A phenylalanine lies among leucine, proline, alanine and valine side chains on a largely helical face of the target, a lytic transglycosylase domain-containing protein from Rhodospirillales. Glutamates flank this nonpolar patch.

Target sequence: MAVAAAILGAGALAGCGGSSPPINSGYQVSAEDIDDYIAEASDRFNLPEPWIREIMRVESGGQQYLNGRPITSSAGAMGLMQVMPATYEELRRRHDLGSDPYDPRNNILAGTAYLREMYDLFGSPGFLAAYNAGPGRYAQFVAEGRPLPMETQRYVDLIYPRIAGHVPDGEVYARTEVPSATHRPIRLTRAD

The starting design is a 63-residue minibinder: MSLEEEIFELMSSSSSYDEIYEVMKDKFFDDDDDDDIDDEELDSFKRRFAIAYFKALKRKKQQ

Backbone model:
Amino acid sequence: MAVAAAILGAGALAGCGGSSPPINSGYQVSAEDIDDYIAEASDRFNLPEPWIREIMRVESGGQQYLNGRPITSSAGAMGLMQVMPATYEELRRRHDLGSDPYDPRNNILAGTAYLREMYDLFGSPGFLAAYNAGPGRYAQFVAEGRPLPMETQRYVDLIYPRIAGHVPDGEVYARTEVPSATHRPIRLTRAD
Amino acid sequence: MSLEEEIFELMSSSSSYDEIYEVMKDKFFDDDDDDDIDDEELDSFKRRFAIAYFKALKRKKQQ
Repeated sequence: MAVAAAILGAGALAGCGGSSPPINSGYQVSAEDIDDYIAEASDRFNLPEPWIREIMRVESGGQQYLNGRPITSSAGAMGLMQVMPATYEELRRRHDLGSDPYDPRNNILAGTAYLREMYDLFGSPGFLAAYNAGPGRYAQFVAEGRPLPMETQRYVDLIYPRIAGHVPDGEVYARTEVPSATHRPIRLTRAD
Repeated sequence: MSLEEEIFELMSSSSSYDEIYEVMKDKFFDDDDDDDIDDEELDSFKRRFAIAYFKALKRKKQQ
């Protein structure tokens, strides 16, 4: 059963401001360089490397380019970690990252910073839903029971089983009830 | 007063996420109509609002 790479089609132009990528046919780094950037992001933001790697796999398949252009979703999500323009701009200022959101190092660091923020706010596995659907949609799900999009539910199902055995170094290990289903609302017990 | 604190106060009135969002959007962009708000600036506000809302929600549940 060949599941096509979970790269969302980026064939349509996204209407996000500042999201139009420059034509850059030569902006490529090796797999070893990507591994180094993942390790750097893991160390800087205190998140397990498998978390970063699994997000990247589902978001872009590790591909910097799609159809000859920097990988960009129809909604305007940019690069290896599929970071939205407004999110990238806020995170690059906070974390002193470069101006090019498609630079693999910048993108991995920004995506990891975003993942860290979602984890701090929503805990596991809810942070995966928040990463994909946005913190607003996830907050409405928690507060008002508004169902998450089916895409978001599938996103969590694809990633969570592959990362569930990892926790950030030095984090408090609260006794965790066995997750019953990935589609149920996440309690906010870790935010204490 | 911070965005989180304003949202926290509004939550005592049984307001929904969308209702509180519209109140705070109107306050933040009070000189603009909706057609003049820059898309990226609006997206930035939506993100900040969502985070502040969730922090306020956690405070309400913890008393």

Every structure and every effect on binding described here is computed, and none is measured. The binder meets the target through helix 3 and through Y17 and D18 of helix 2. Each step makes substitutions in the incumbent, the best binder so far, and compares the variant with it.

## Step 1: Y17L and K55R

The binder's Y17 rests on target Q140 and hydrogen-bonds through its backbone to E144, while K55 lies against target L121. The Y17L/K55R variant is predicted to lose much of its affinity. It has no reliable bound structure, and the loss cannot be assigned to either substitution. The starting design remains the incumbent.

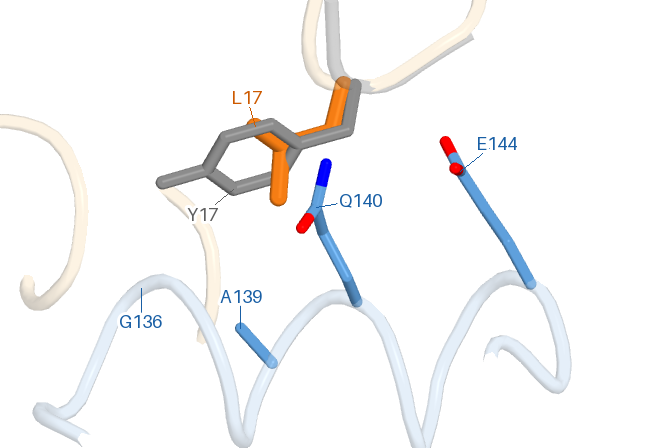
Y17L beside target G136, A139, Q140 and E144, with the old side chain gray, the new one orange and target residues blue. The close-ups each come from a single predicted structure, whose polar contacts are dashed; a bond that most other predictions lack is treated as absent in the text.

## Step 2: F54L

In helix 3, F54 nestles among target F122, A139, V142 and L188. Per the model, F54L probably impairs recognition severely. Leucine keeps F122 and A139 and picks up P135, but gives up V142 and L188. Although still hydrophobic, it seems too small to span the patch, and it is not kept.

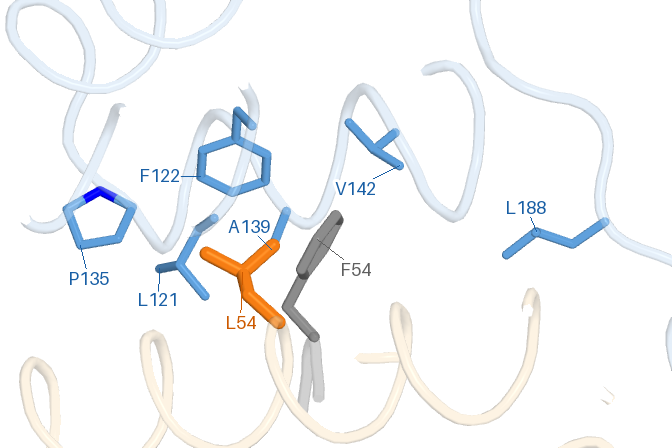
F54L among target L121, F122, P135, A139, V142 and L188.

## Step 3: E40T and K58F

The binder's E40 sits against target A86, and K58 grazes target L121 and L188. Together, E40T and K58F amount to a large predicted loss for binding. The model cannot place this variant with confidence, so contacts offer no explanation. Both are discarded.

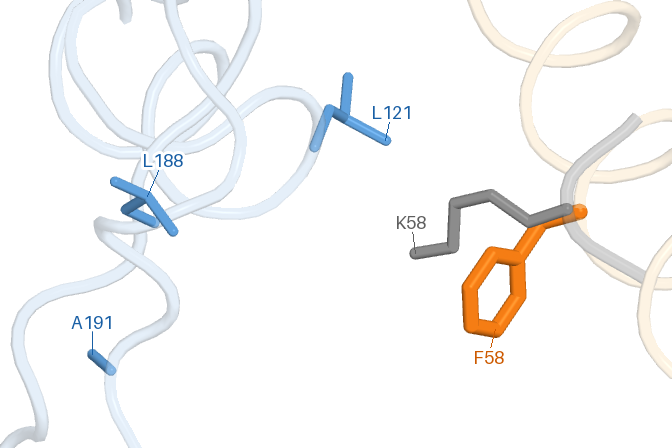
K58F near target L121, L188 and A191.

## Step 4: Y53W and F54Q

Y53 covers target A143, next to the hydrophobic contacts of F54. The Y53W/F54Q variant is expected to lose affinity sharply, and is dropped. No dependable complex emerges. A polar amide in a nonpolar patch is a plausible cause, in line with step 2, but the bulkier tryptophan may contribute.

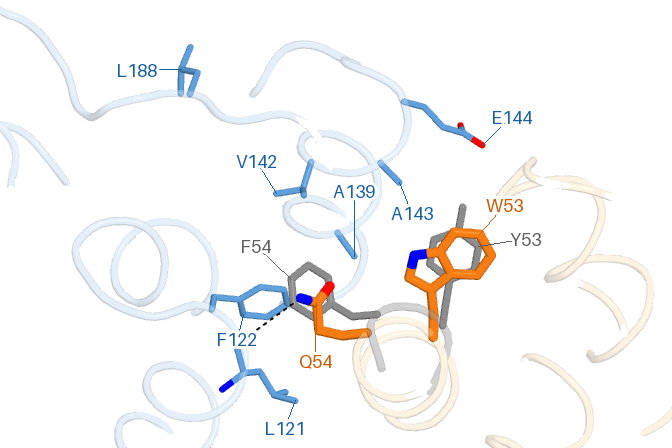
Y53W and F54Q facing target F122, A139, V142 and A143.

## Step 5: K58P

K58, which only brushes target L121 and L188, becomes proline. In the model, K58P probably weakens recognition. Proline makes no lasting contact, and the binder's R47 trades target T87 for Y114. Proline lacks a backbone NH and may distort the end of helix 3. Lysine stays.

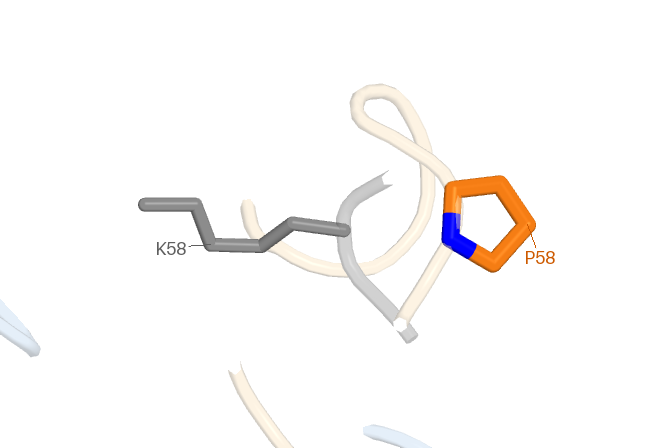
K58P, with the old binder laid onto the new pose and no target residue near enough to draw.

## Step 6: Y17N

This step changes only Y17, the partner of target Q140 and E144. Y17N reads as a large loss for predicted binding, with no trustworthy docked structure. A short amide probably cannot replace the broad surface of the ring. The incumbent stands.

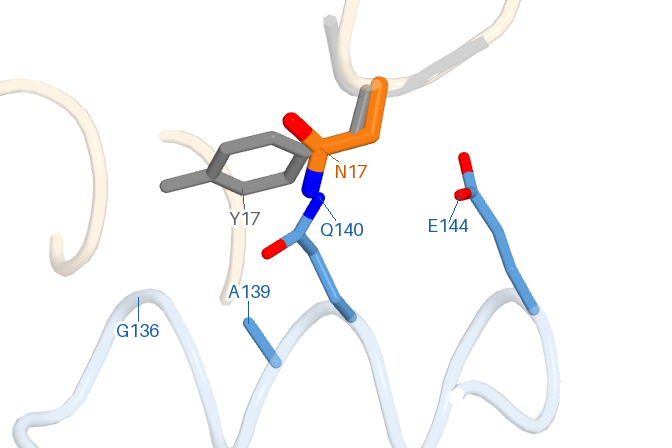
Y17N, with the variant laid onto the earlier design's pose, near target G136, A139, Q140 and E144.

## Step 7: I51V and K58H

I51 presses on target L121, which K58 also skims. The I51V/K58H variant loses affinity in the prediction and is set aside. Valine still meets L121, while histidine grazes target T189, R190 and A191. The smaller valine may pack less snugly, but the two effects cannot be separated.

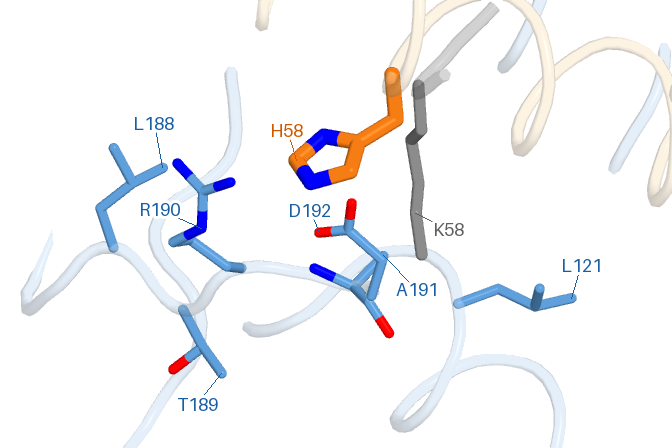
K58H near target L121 and residues L188 to D192.

## Step 8: Y17L and S44N

Y17, on target Q140, again becomes leucine, now alongside a change at S44, which lightly touches target A86. Per the model, Y17L with S44N probably impairs recognition greatly. No convincing complex forms, and neither is kept. Steps 1 and 6 cast suspicion on the missing tyrosine, although leucine is never tested alone.

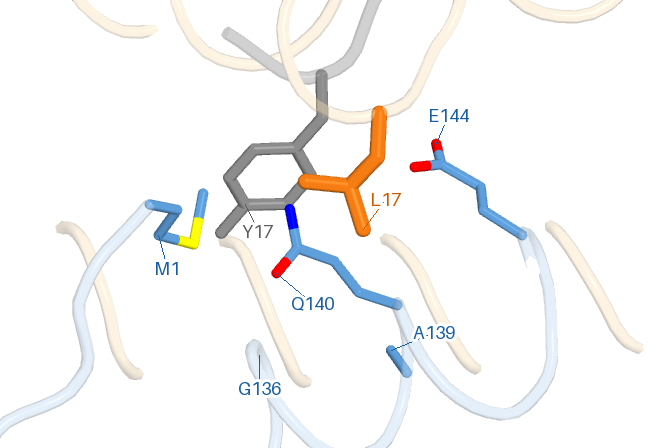
Y17L near target G136, A139, Q140 and E144.

## Step 9: E40F and R48K

E40 leans on target A86, and R48 just reaches target E90. The pair E40F and R48K counts as a predicted gain for binding. Phenylalanine spreads over target P85, A86 and E89, whereas lysine remains as marginal as arginine. The ring probably suits the proline and alanine, and it removes a negative charge near E89, though this step alone cannot apportion credit. The variant becomes the incumbent.

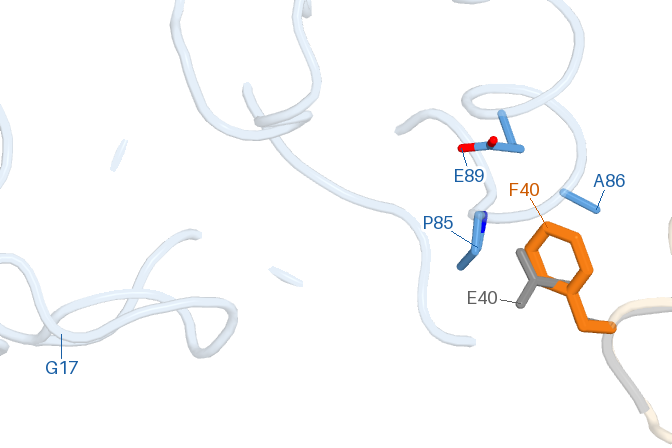
E40F against target P85, A86 and E89.

## Step 10: R47W

In the new incumbent, R47 lies on target T87 and forms a salt bridge with E117, close to the like charge of target R94. The R47W variant is computed to lose affinity. Tryptophan packs against E117 but cannot pair with its charge, and the T87 contact disappears. A new contact between binder I51 and target P135 apparently does not compensate. Arginine is retained.

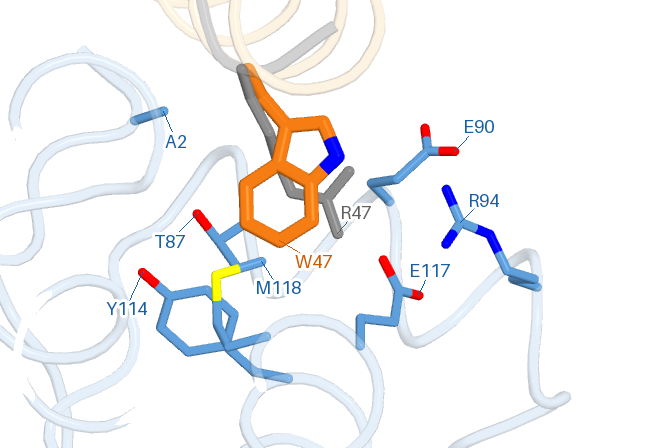
R47W among target T87, E90, R94, Y114 and E117.

## Step 11: D32M

D32 sits in a binder loop and has no persistent contact with the target. According to the model, D32M probably leaves recognition intact. Methionine also stays clear of the interface, which may explain the indifference. A salt bridge appears between binder K61 and target D192 without evident benefit, and the incumbent is unchanged.

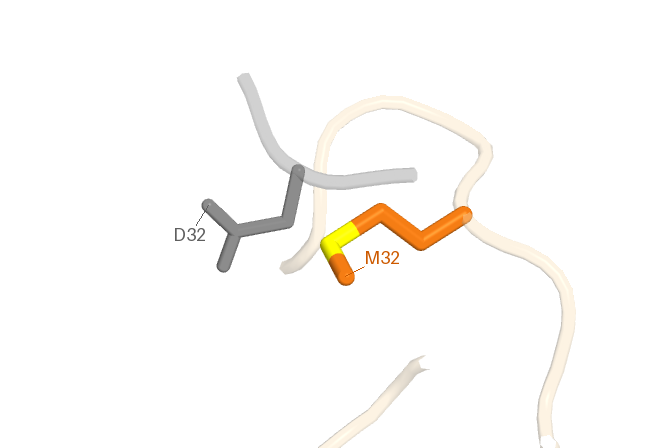
D32M, with the old binder laid onto the new pose and no target residue within drawing range.

## Step 12: Y17Q

Y17 now rests on target G136 as well as Q140, and keeps its backbone bond to E144. Y17Q is a loss for modelled binding. Glutamine preserves the Q140 and E144 interactions and hydrogen-bonds to the backbone of G136, yet this seems a poor exchange for aromatic packing. The loss is milder than with asparagine, although the incumbent differs. Tyrosine stays.

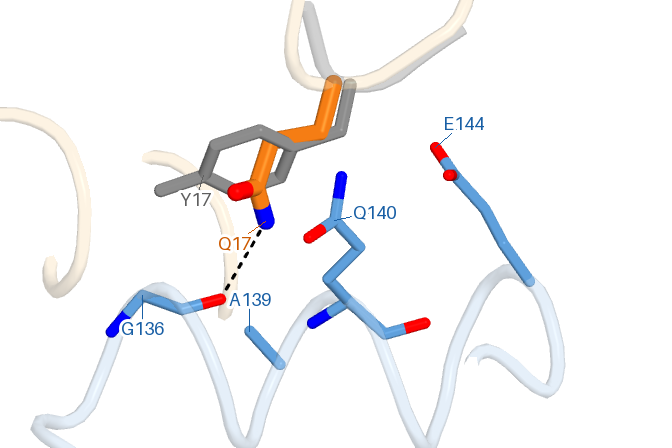
Y17Q beside target G136, A139, Q140 and E144.

## Step 13: K48R and Y53F

K48 is at the fringe of target E90, and Y53 lies over target A143. The K48R/Y53F variant is predicted to keep its affinity, and does not displace the incumbent. Both contacts persist, so the tyrosine hydroxyl appears dispensable. Since restoring R48 has no apparent cost, E40F is the likelier source of the gain in step 9.

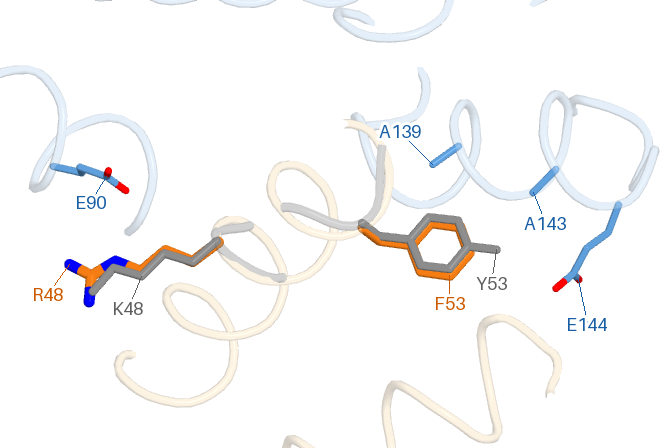
K48R and Y53F near target E90, A139, A143 and E144.

## Step 14: I51F and F54L

I51 contacts target L121, and F54 contacts target F122, A139 and V142. Per the model, I51F with F54L probably impairs recognition. The new ring reaches target E117, M118, L121 and P135, but leucine again misses V142, and binder K55 leaves L121. Extra bulk at 51 does not appear to make up for the ring removed at 54. Neither is carried forward.

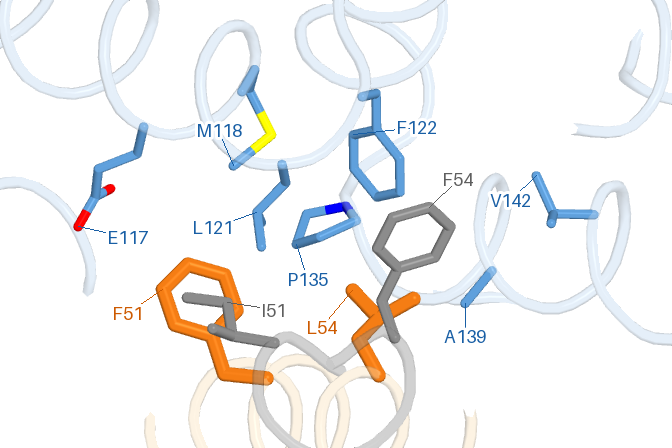
I51F and F54L among target E117, M118, L121, F122, P135, A139 and V142.

## Step 15: A50E

The methyl group of A50 abuts target P135. A50E registers as a predicted loss for binding. Glutamate touches P135 and G136, neither of which offers a complementary charge, and binder F54 slips off target V142. The larger, charged side chain probably disturbs the close fit of the helix. Alanine remains.

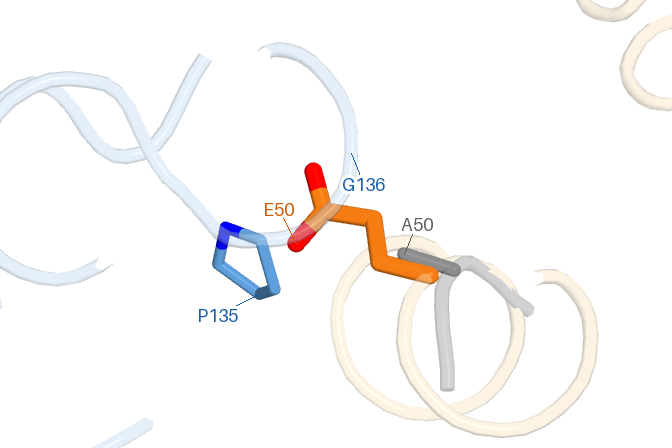
A50E next to target P135 and G136.

## Step 16: L57Y

L57, a helical turn beyond F54, packs against target A143. The L57Y variant is predicted to gain affinity. Tyrosine covers both V142 and A143, probably extending the hydrophobic contact made by F54. This variant, which retains E40F and R48K, becomes the incumbent.

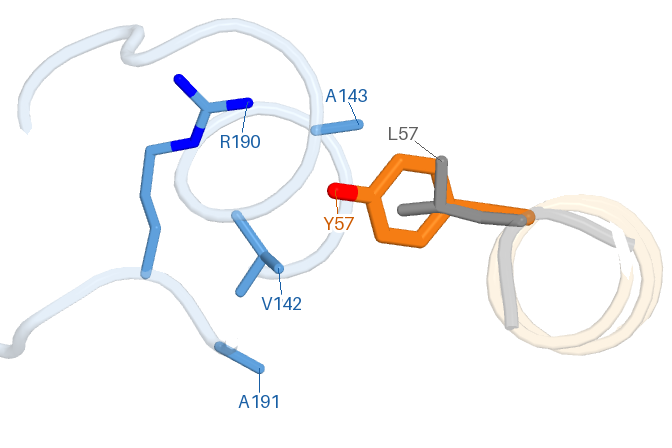
L57Y near target V142, A143, R190 and A191.

## Step 17: A50G

A50 still sits against target P135. In the model, A50G probably leaves recognition much as it was. Glycine only skims P135, G136 and A139. Binder R47 loses its salt bridge to target E117 but gains a hydrogen bond to T87 and packing on Y114 and P135, while F54 and Y57 release target L121 and V142, respectively. These shifts may roughly cancel, and the incumbent stands.

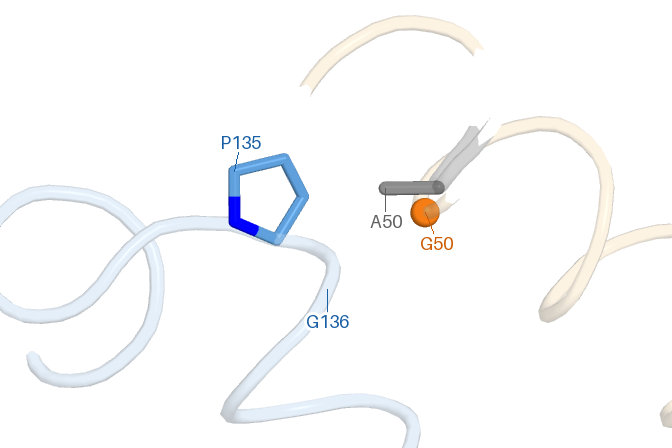
A50G beside target P135 and G136.

## Step 18: Y17Q and R47Q

Y17 packs on target G136 and Q140, while R47 touches target T87 and pairs with E90 and E117. Y17Q with R47Q comes out as a loss for predicted binding. Q17 behaves as in step 12, and Q47 hydrogen-bonds to T87 but forfeits the salt bridges. Because Y17Q is unfavorable alone, the share due to R47Q is uncertain. Both are discarded.

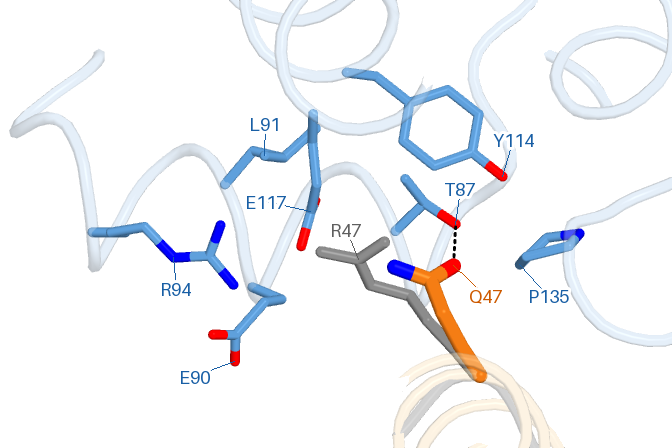
R47Q among target T87, E90, R94, Y114 and E117.

## The final design

The best design is that of step 16, carrying E40F, R48K and L57Y. Its modelled interface is confident, and it is predicted to bind far better than the start.

Final sequence: MSLEEEIFELMSSSSSYDEIYEVMKDKFFDDDDDDDIDDFELDSFKRKFAIAYFKAYKRKKQQ

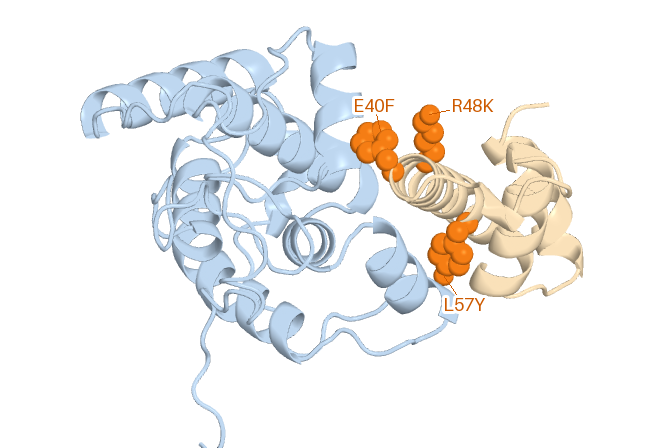
The final complex, with the target pale blue, the binder pale orange and side chains that differ from the start shown as orange spheres.

## What the target wants

The predictions favor aromatic side chains along helix 3: F54 on the target's L121, F122, A139 and V142, Y57 on V142 and A143, and probably F40 on P85, A86 and E89. Either tyrosine or phenylalanine serves at binder position 53. On helix 2, tyrosine at 17, against target G136 and Q140, outperforms every replacement tried.

Between these rings, the predictions favor arginine at binder position 47, facing target E90 and E117, and a small residue at 50, opposite target P135. Isoleucine at 51 stays on target L121, though its alternatives are tested only in pairs. Positions 32 and 48 appear tolerant of the changes tried. The model disfavors smaller side chains at 17 or 54, tryptophan at 47, glutamate at 50 and proline at 58.